Client: Which surface of the bacterial ribonuclease VapC does this antibody Fv cover?

The target is: MASFFVDTNVFLRFLTNDDPAKAKRAETLFRDALRGKVKLATSLLVIAEIVWTLESFYKLEKSDIAAKVEKILNTPNLFCPETPLLFMALDLYVHANIDFVDAYNAFHMKEQGLTEILTYDRKHFARIPWVQIGEL

The starting Fv is: VH: EVQLVQSGGDLVQPGGSLRLSCAVSGFTFRDFYYTWVRQAPGRGLEWVSLILLTDDKFYADSVKGRFTISRDNSKNTLYLQMNSLRVEDTAVYYCARQNEHGSSAFAFAYWGQGTLVTVSS VL: DIQMTQSPSALSASVGDRVTITCQASQDVYDYLNWYQQKPGKAPKLLIYDASNLQTGVPSRFSGGGSGTDFTFTISSLQPEDIATYYCHQFVSGDYTFGQGTKVELK

Backbone model:
């Protein structure tokens, strides 16, 4: 059972060190989680916001973003729903150069046994091997 | 420096089995997608199979149910297990690795030397 | 299945000639099309990826264009080392198909 929910900006201070004092406080928090002193939770929406912000605002490369987010997801006593799908989505995001949300949705639909997607973004999904584009 | 070294080609009878190997060096094996492509004597290229980082596997209809792509990350080796072989499976088989990250995920820039599989009585 | 039709199946040209090969898809493949060169007894070599992008280390006399269903591959000035068979290859929705190939020979 988690004691605290961690919001996007706490992760961003830690990952970017753009405010050293806040970054150090965030580091202490995650160290306490590593040591079992606290149990933390976050959401897949926070993860998606981190990816977007690191790419769009901080202009990081996809591989750097994935490494940073994977470090978060591997933090002991930090719980996020659907962590296995998030790791798979990060892999597709980097290695197939697919937008992160599209990559997540492709794996999410696959987990549900769905292979057909209805979308106006046909090109975005056409290169994903298990995805067939349905007719609108 | 990226090298894909193939082995396991042989002469086999129809209905037989064979496992092809593709040993990879010069780069981190697990970070890439891999494919098998074959070429029958005097014919064009035919895609056979694809494996993703997630271990998701895809096959051409002509081999589905008979061939299995796999990999062993501890040995940096890609495999193609071929069962229920037919005369029409006679071909040179190539393994290939996807292009560098940030370019095209399904363009294959690095190829093995090819290995011949002959299926005949 | 997406069918890829190359034209011509074979051609002969002289050194210095401009060579053009076309590839037609049976349905929209966007720009998800690559071009490969293959010399006898050798593995294929990637030349062009995503319709128009020149692969690292490939001479600038090679180029590609088109999108959707109609694609072109051009050698601006044929060299003796360009004698090979050329293949287009599409990668839409897990249906990975090659064209039948175009054999380029010297006159």

Consultant: It covers a largely helical surface, with the heavy chain (HC) around D91, H95 and A96 and the light chain (LC) around K123, A126 and R127. Binder residues carry HC or LC, bare residues are the target's, and numbering is sequential along each chain. All structures and binding changes here are computed predictions, not observations.

Client: What does HC A105R do?

Consultant: It is predicted to diminish binding, so the starting design stays. The alanine rests against A96, while the arginine cannot be placed reliably. There may be too little room for a long, charged side chain.

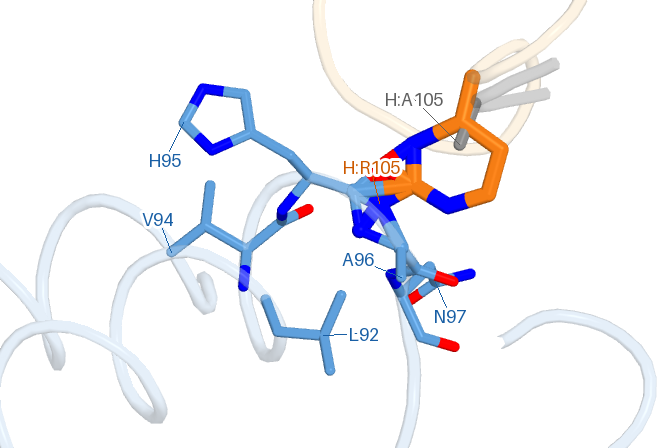
HC A105R near target H95 and A96, with the old side chain gray, the new one orange and target residues blue. Dashes in these pictures mark polar contacts in a single prediction; only those that persist from model to model count as bonds in the text.

Client: And HC L53V?

Consultant: The predicted effect is positive, and this mutant becomes the running best. Valine lies against D91 and H95 just as leucine does, and HC T54 loses contact with F107. The contacts leave the gain unexplained.

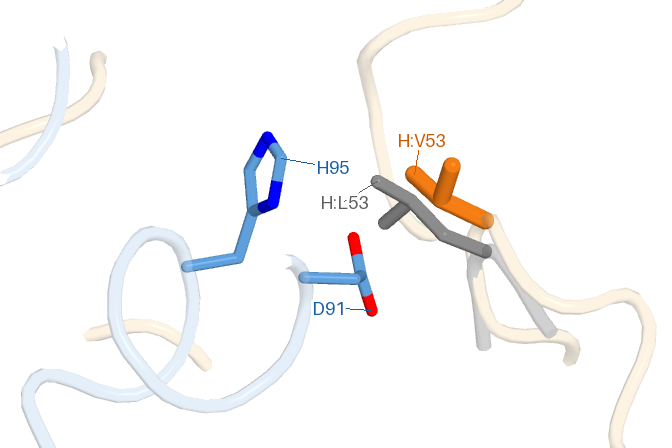
HC L53V beside target D91 and H95.

Client: How about LC Y32R?

Consultant: That is a large predicted loss, and tyrosine stays. It hydrogen-bonds to the K123 backbone and lies across K123, A126 and R127, whereas arginine's position is uncertain. Another positive charge probably suits this basic patch poorly.

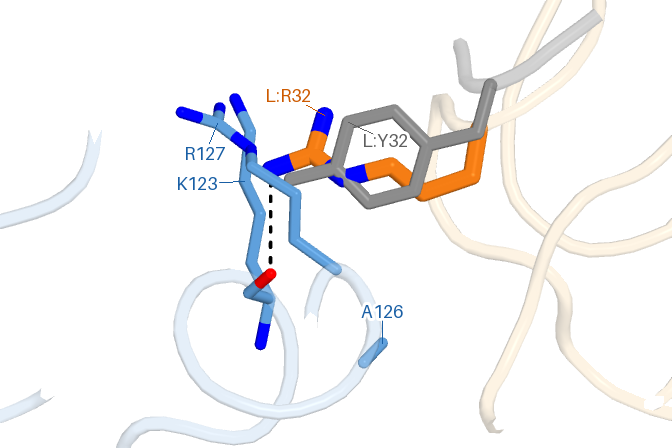
LC Y32R with target K123, A126 and R127.

Client: What happens with HC D56V + HC G102E?

Consultant: The mutant is predicted to bind better, and both mutations are kept. In CDR-H2, HC V56 trades a salt bridge to K110 for hydrophobic contact with M88 and F107. In CDR-H3, HC E102 reaches N97, where glycine has no lasting partner. Either could supply the gain.

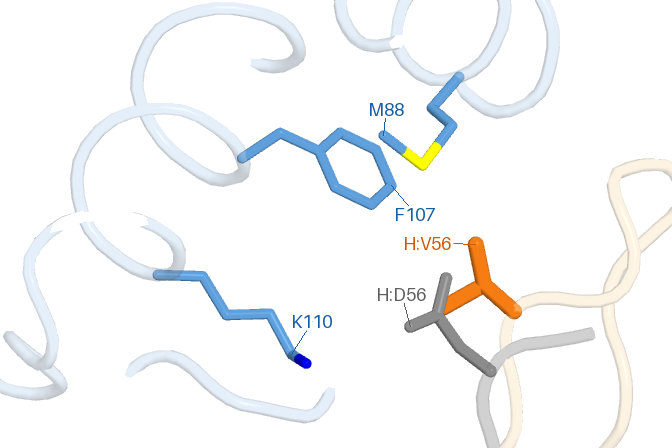
HC D56V among target M88, F107 and K110.

Client: And HC Q98E + HC F106Y?

Consultant: The predicted effect is strongly negative, so the pair is dropped. In the running best, HC Q98 hydrogen-bonds to the H95 backbone and HC F106 covers A96 and R127. Neither replacement has a dependable modelled position, so the cause is unclear.

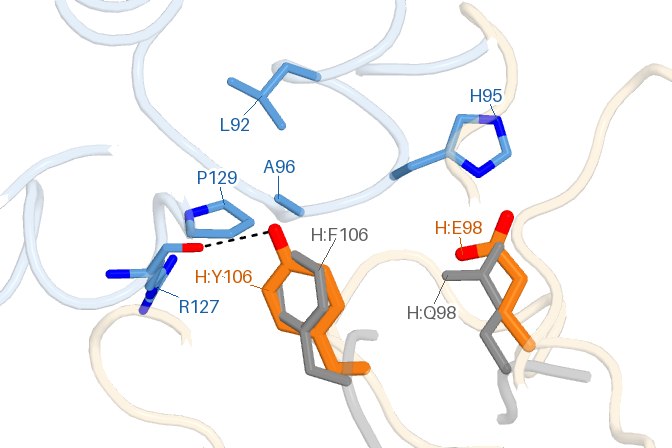
HC Q98E + HC F106Y near target H95, A96 and R127.

Client: What about HC Y33W + HC F106Y?

Consultant: Predicted binding is essentially unchanged, and the running best stands. HC W33 keeps a hydrogen bond to the D91 side chain and gains L92, but loses the bond to the D91 backbone. HC Y106 adds one to the R127 backbone, while two bonds to H95 elsewhere give way to another. Gains and losses may cancel.

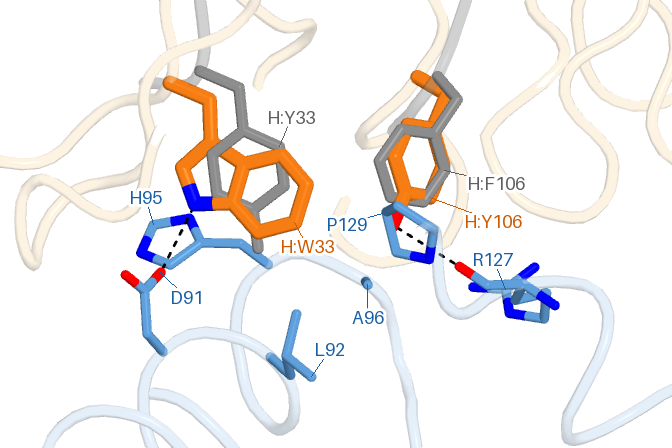
HC Y33W + HC F106Y with target D91, L92, H95 and R127.

Client: And HC Y33W + HC S103G + LC Y96W?

Consultant: This is predicted to boost binding, and all three carry forward. HC W33 again reaches L92, and LC position 96 only grazes P129 with either ring. HC S103 merely brushes R127, but glycine forms backbone hydrogen bonds with V94 and H95, and neighbouring HC E102 now bonds to S63. Glycine's flexibility may let CDR-H3 settle closer, though its share is not isolated.

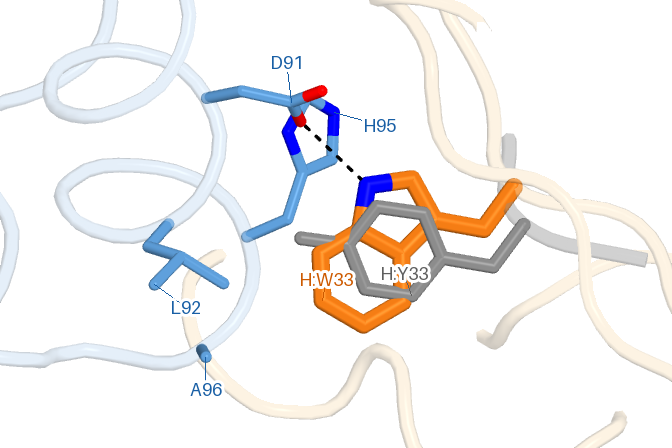
HC Y33W beside target D91, L92, H95 and A96.

Client: What comes of HC A105G + HC F106Y?

Consultant: A predicted gain, making this the running best. HC G105 gives up alanine's side-chain contact with H95 but keeps the backbone hydrogen bond. HC Y106 still covers A96 and R127 and adds a bond to the R127 backbone. A slimmer loop and an added hydroxyl may work together.

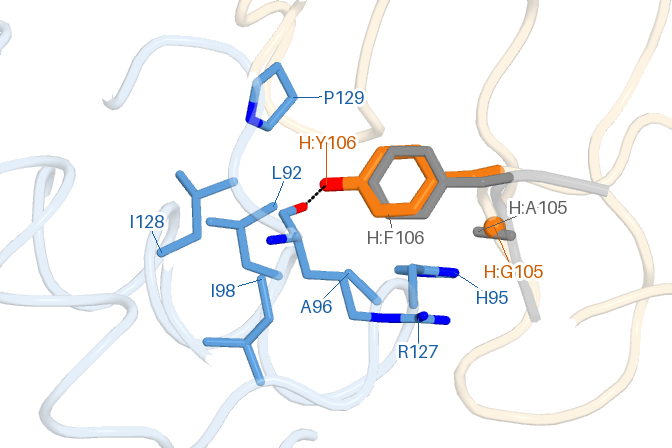
HC A105G + HC F106Y near target H95, A96 and R127.

Client: How does HC V53T + HC E102G fare?

Consultant: It is predicted to bind much worse and is discarded. HC T53 gains a hydrogen bond to D91 but leaves H95. HC G102 loses glutamate's bonds to K62 and S63, and HC G103 lets go of V94 and R127. The glutamate may anchor the loop despite the nearby negative E61, although the threonine could also contribute.

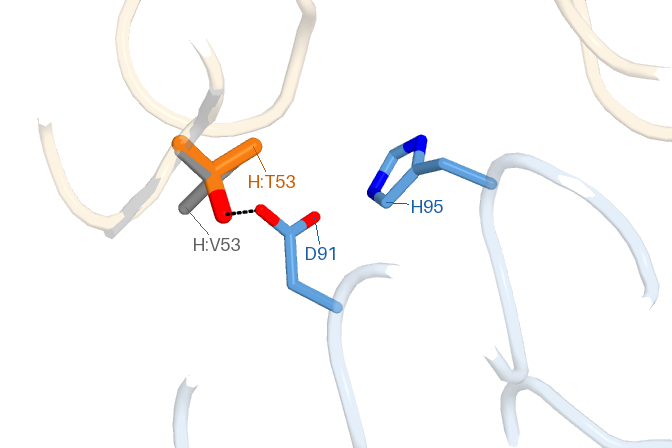
HC V53T beside target D91 and H95.

Client: And HC D31N + HC Q98E?

Consultant: Here the predicted effect is positive, and both are retained. HC position 31 only skims H95 either way, and HC E98 touches and hydrogen-bonds to H95 as glutamine does, so the contacts offer no clear reason. Like HC F106Y, HC Q98E also belongs to an earlier losing pair, which suggests that the surrounding sequence matters.

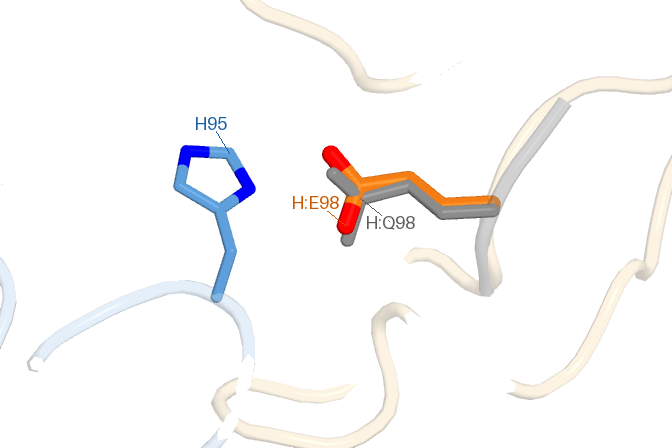
HC Q98E beside target H95.

Client: What does LC Y30L do?

Consultant: It is predicted to diminish binding, so tyrosine remains. The ring lies on K123 and A126, whereas leucine meets R122 instead, and the salt bridge from LC D31 to K123 disappears. The ring may help hold that lysine in place.

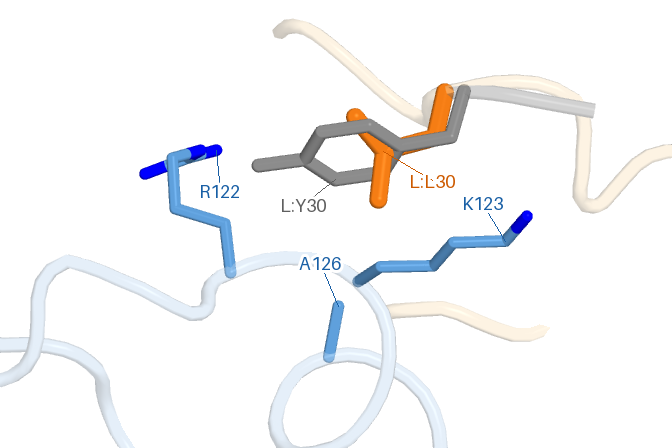
LC Y30L with target R122, K123 and A126.

Client: What about HC Y106W + LC Y32M?

Consultant: The pair gives a predicted loss and is not kept. HC W106 retains A96 and P129 but loses R127, including the backbone bond. LC M32 retains A126 and R127 but loses K123 and its backbone bond. Both replacements lack tyrosine's hydroxyl, so bulk alone seems insufficient at one or both sites.

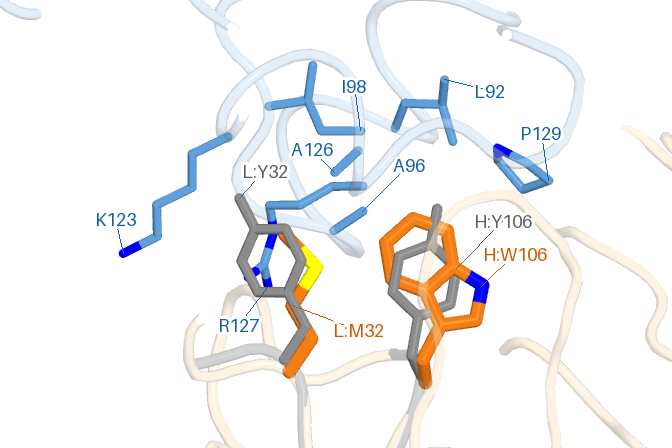
HC Y106W + LC Y32M near target A96, K123, R127 and P129.

Client: And HC E98G + HC E102N + HC S104F?

Consultant: The predicted effect is strongly negative, leaving the running best as it is. HC G98 loses H95, HC N102 loses K62 and S63, and HC F104 only brushes H95 where serine makes a backbone bond. CDR-H3 gives up several attachments at once, so no single mutation can be blamed.

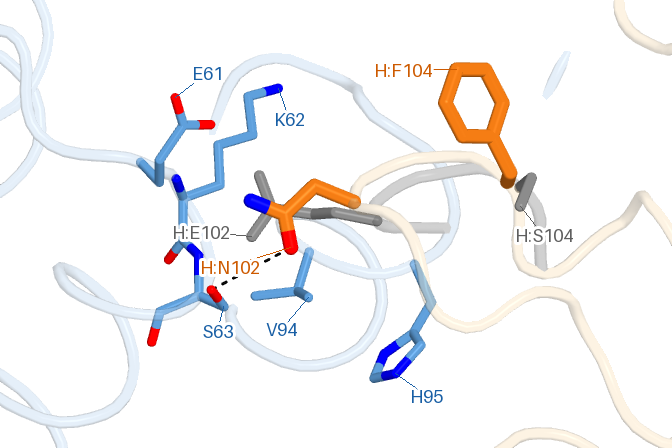
HC E102N + HC S104F with target K62, S63 and H95.

Client: How about HC L52N?

Consultant: This mutant is predicted to bind worse, and leucine stays. Leucine has only glancing contact with D91 and L92, while asparagine hydrogen-bonds to D91. However, HC T54 loses its own bonds to D91, so the new interaction appears to displace a more useful arrangement.

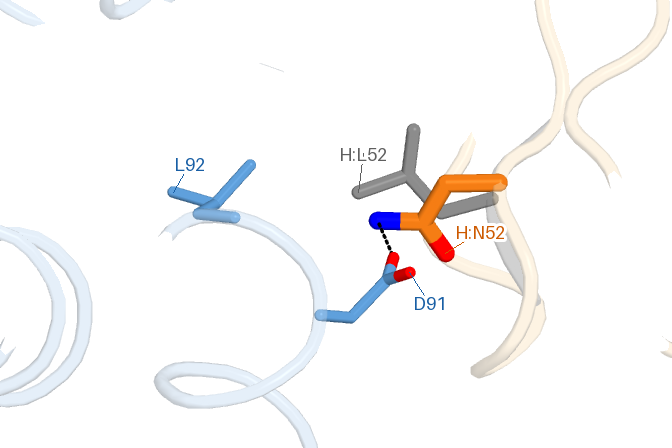
HC L52N beside target D91 and L92.

Client: What follows from HC V53G + HC G103S?

Consultant: A large predicted loss, and neither is adopted. HC G53 keeps its backbone bond to D91 but loses H95, and HC T54 stops bonding to D91. HC S103 just grazes H95 and N97, without glycine's bonds to V94 and R127. Plausibly CDR-H2 needs a side chain for support here, while CDR-H3 fits best without one.

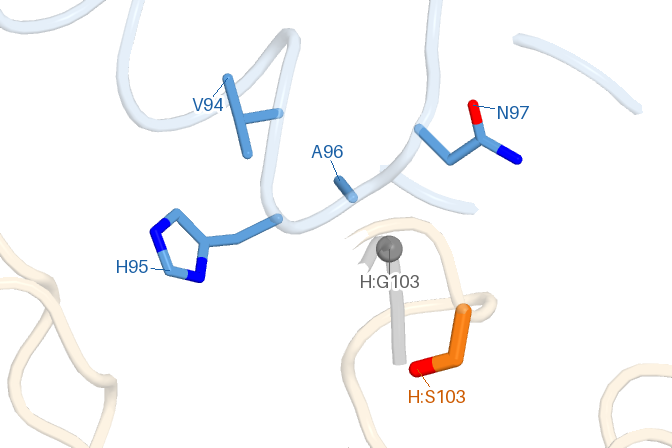
HC G103S near target V94, H95 and N97.

Client: And HC V53P + LC G94R?

Consultant: They are predicted to diminish binding sharply and are set aside. Proline, which has no backbone amide hydrogen, still touches D91 but loses the bond to it and the contact with H95. HC T54 also loses its D91 bonds. LC R94 replaces glycine's backbone bond to P129 with faint contact at P129 and Q132. Disturbed backbone pairing in either loop could be responsible.

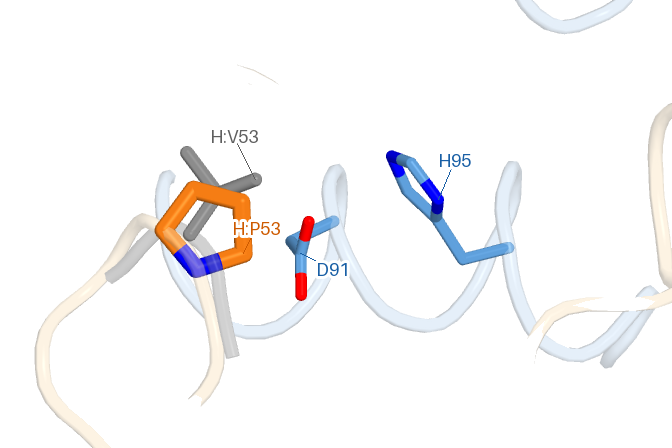
HC V53P beside target D91 and H95.

Client: What about HC E102S + HC G103H + LC S93F?

Consultant: The predicted effect is negative, so the running best holds. HC S102 loses K62 and S63, and HC H103 loses the bonds to V94 and R127. LC F93 keeps the backbone bond to A126 and reaches I133, but gives up P129 and V131. The detached CDR-H3 tip is a likely contributor, though the effects cannot be separated.

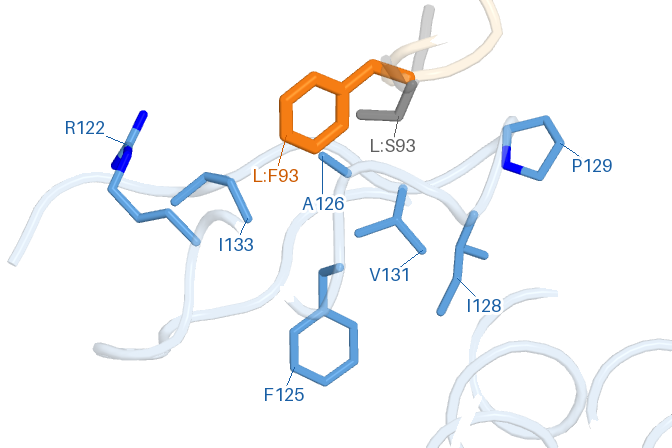
LC S93F among target A126, P129, V131 and I133.

Client: Which design comes out best overall?

Consultant: The one carrying HC D31N + Y33W + L53V + D56V + Q98E + G102E + S103G + A105G + F106Y, together with LC Y96W. It is predicted to bind far better than the start, and its interface is modelled with confidence.

Its sequence is: VH: EVQLVQSGGDLVQPGGSLRLSCAVSGFTFRNFWYTWVRQAPGRGLEWVSLILVTDVKFYADSVKGRFTISRDNSKNTLYLQMNSLRVEDTAVYYCARENEHEGSGYAFAYWGQGTLVTVSS VL: DIQMTQSPSALSASVGDRVTITCQASQDVYDYLNWYQQKPGKAPKLLIYDASNLQTGVPSRFSGGGSGTDFTFTISSLQPEDIATYYCHQFVSGDWTFGQGTKVELK

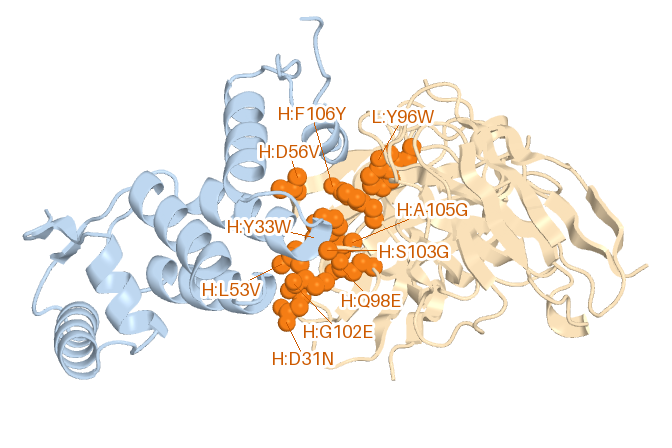
The whole final complex, with the target pale blue, the binder pale orange and side chains that differ from the start as orange spheres.

Client: So what does this target want from a binder?

Consultant: The predictions favor a CDR-H3 whose backbone hugs V94 and H95, with small residues at HC G103, S104 and G105. On either side, HC E98 bonds to H95, HC E102 to K62 and S63, and HC Y106 to R127. Around D91 they favor aromatic HC W33, compact HC V53 and hydrogen-bonding HC T54, with hydrophobic HC V56 on M88 and F107 and HC F58 on P129 and W130. The basic patch suits the rings of LC Y30 and Y32 and the acids of LC D31 and D50, while LC S93 and G94 pair with the target backbone.

They disfavor arginine at LC 32 or HC 105, leucine at LC 30, and an asparagine at HC 52 that competes for D91. Less certainly, because those mutations come in combination, they argue against enlarging the CDR-H3 tip, removing HC E102 or replacing HC V53 with glycine, proline or threonine.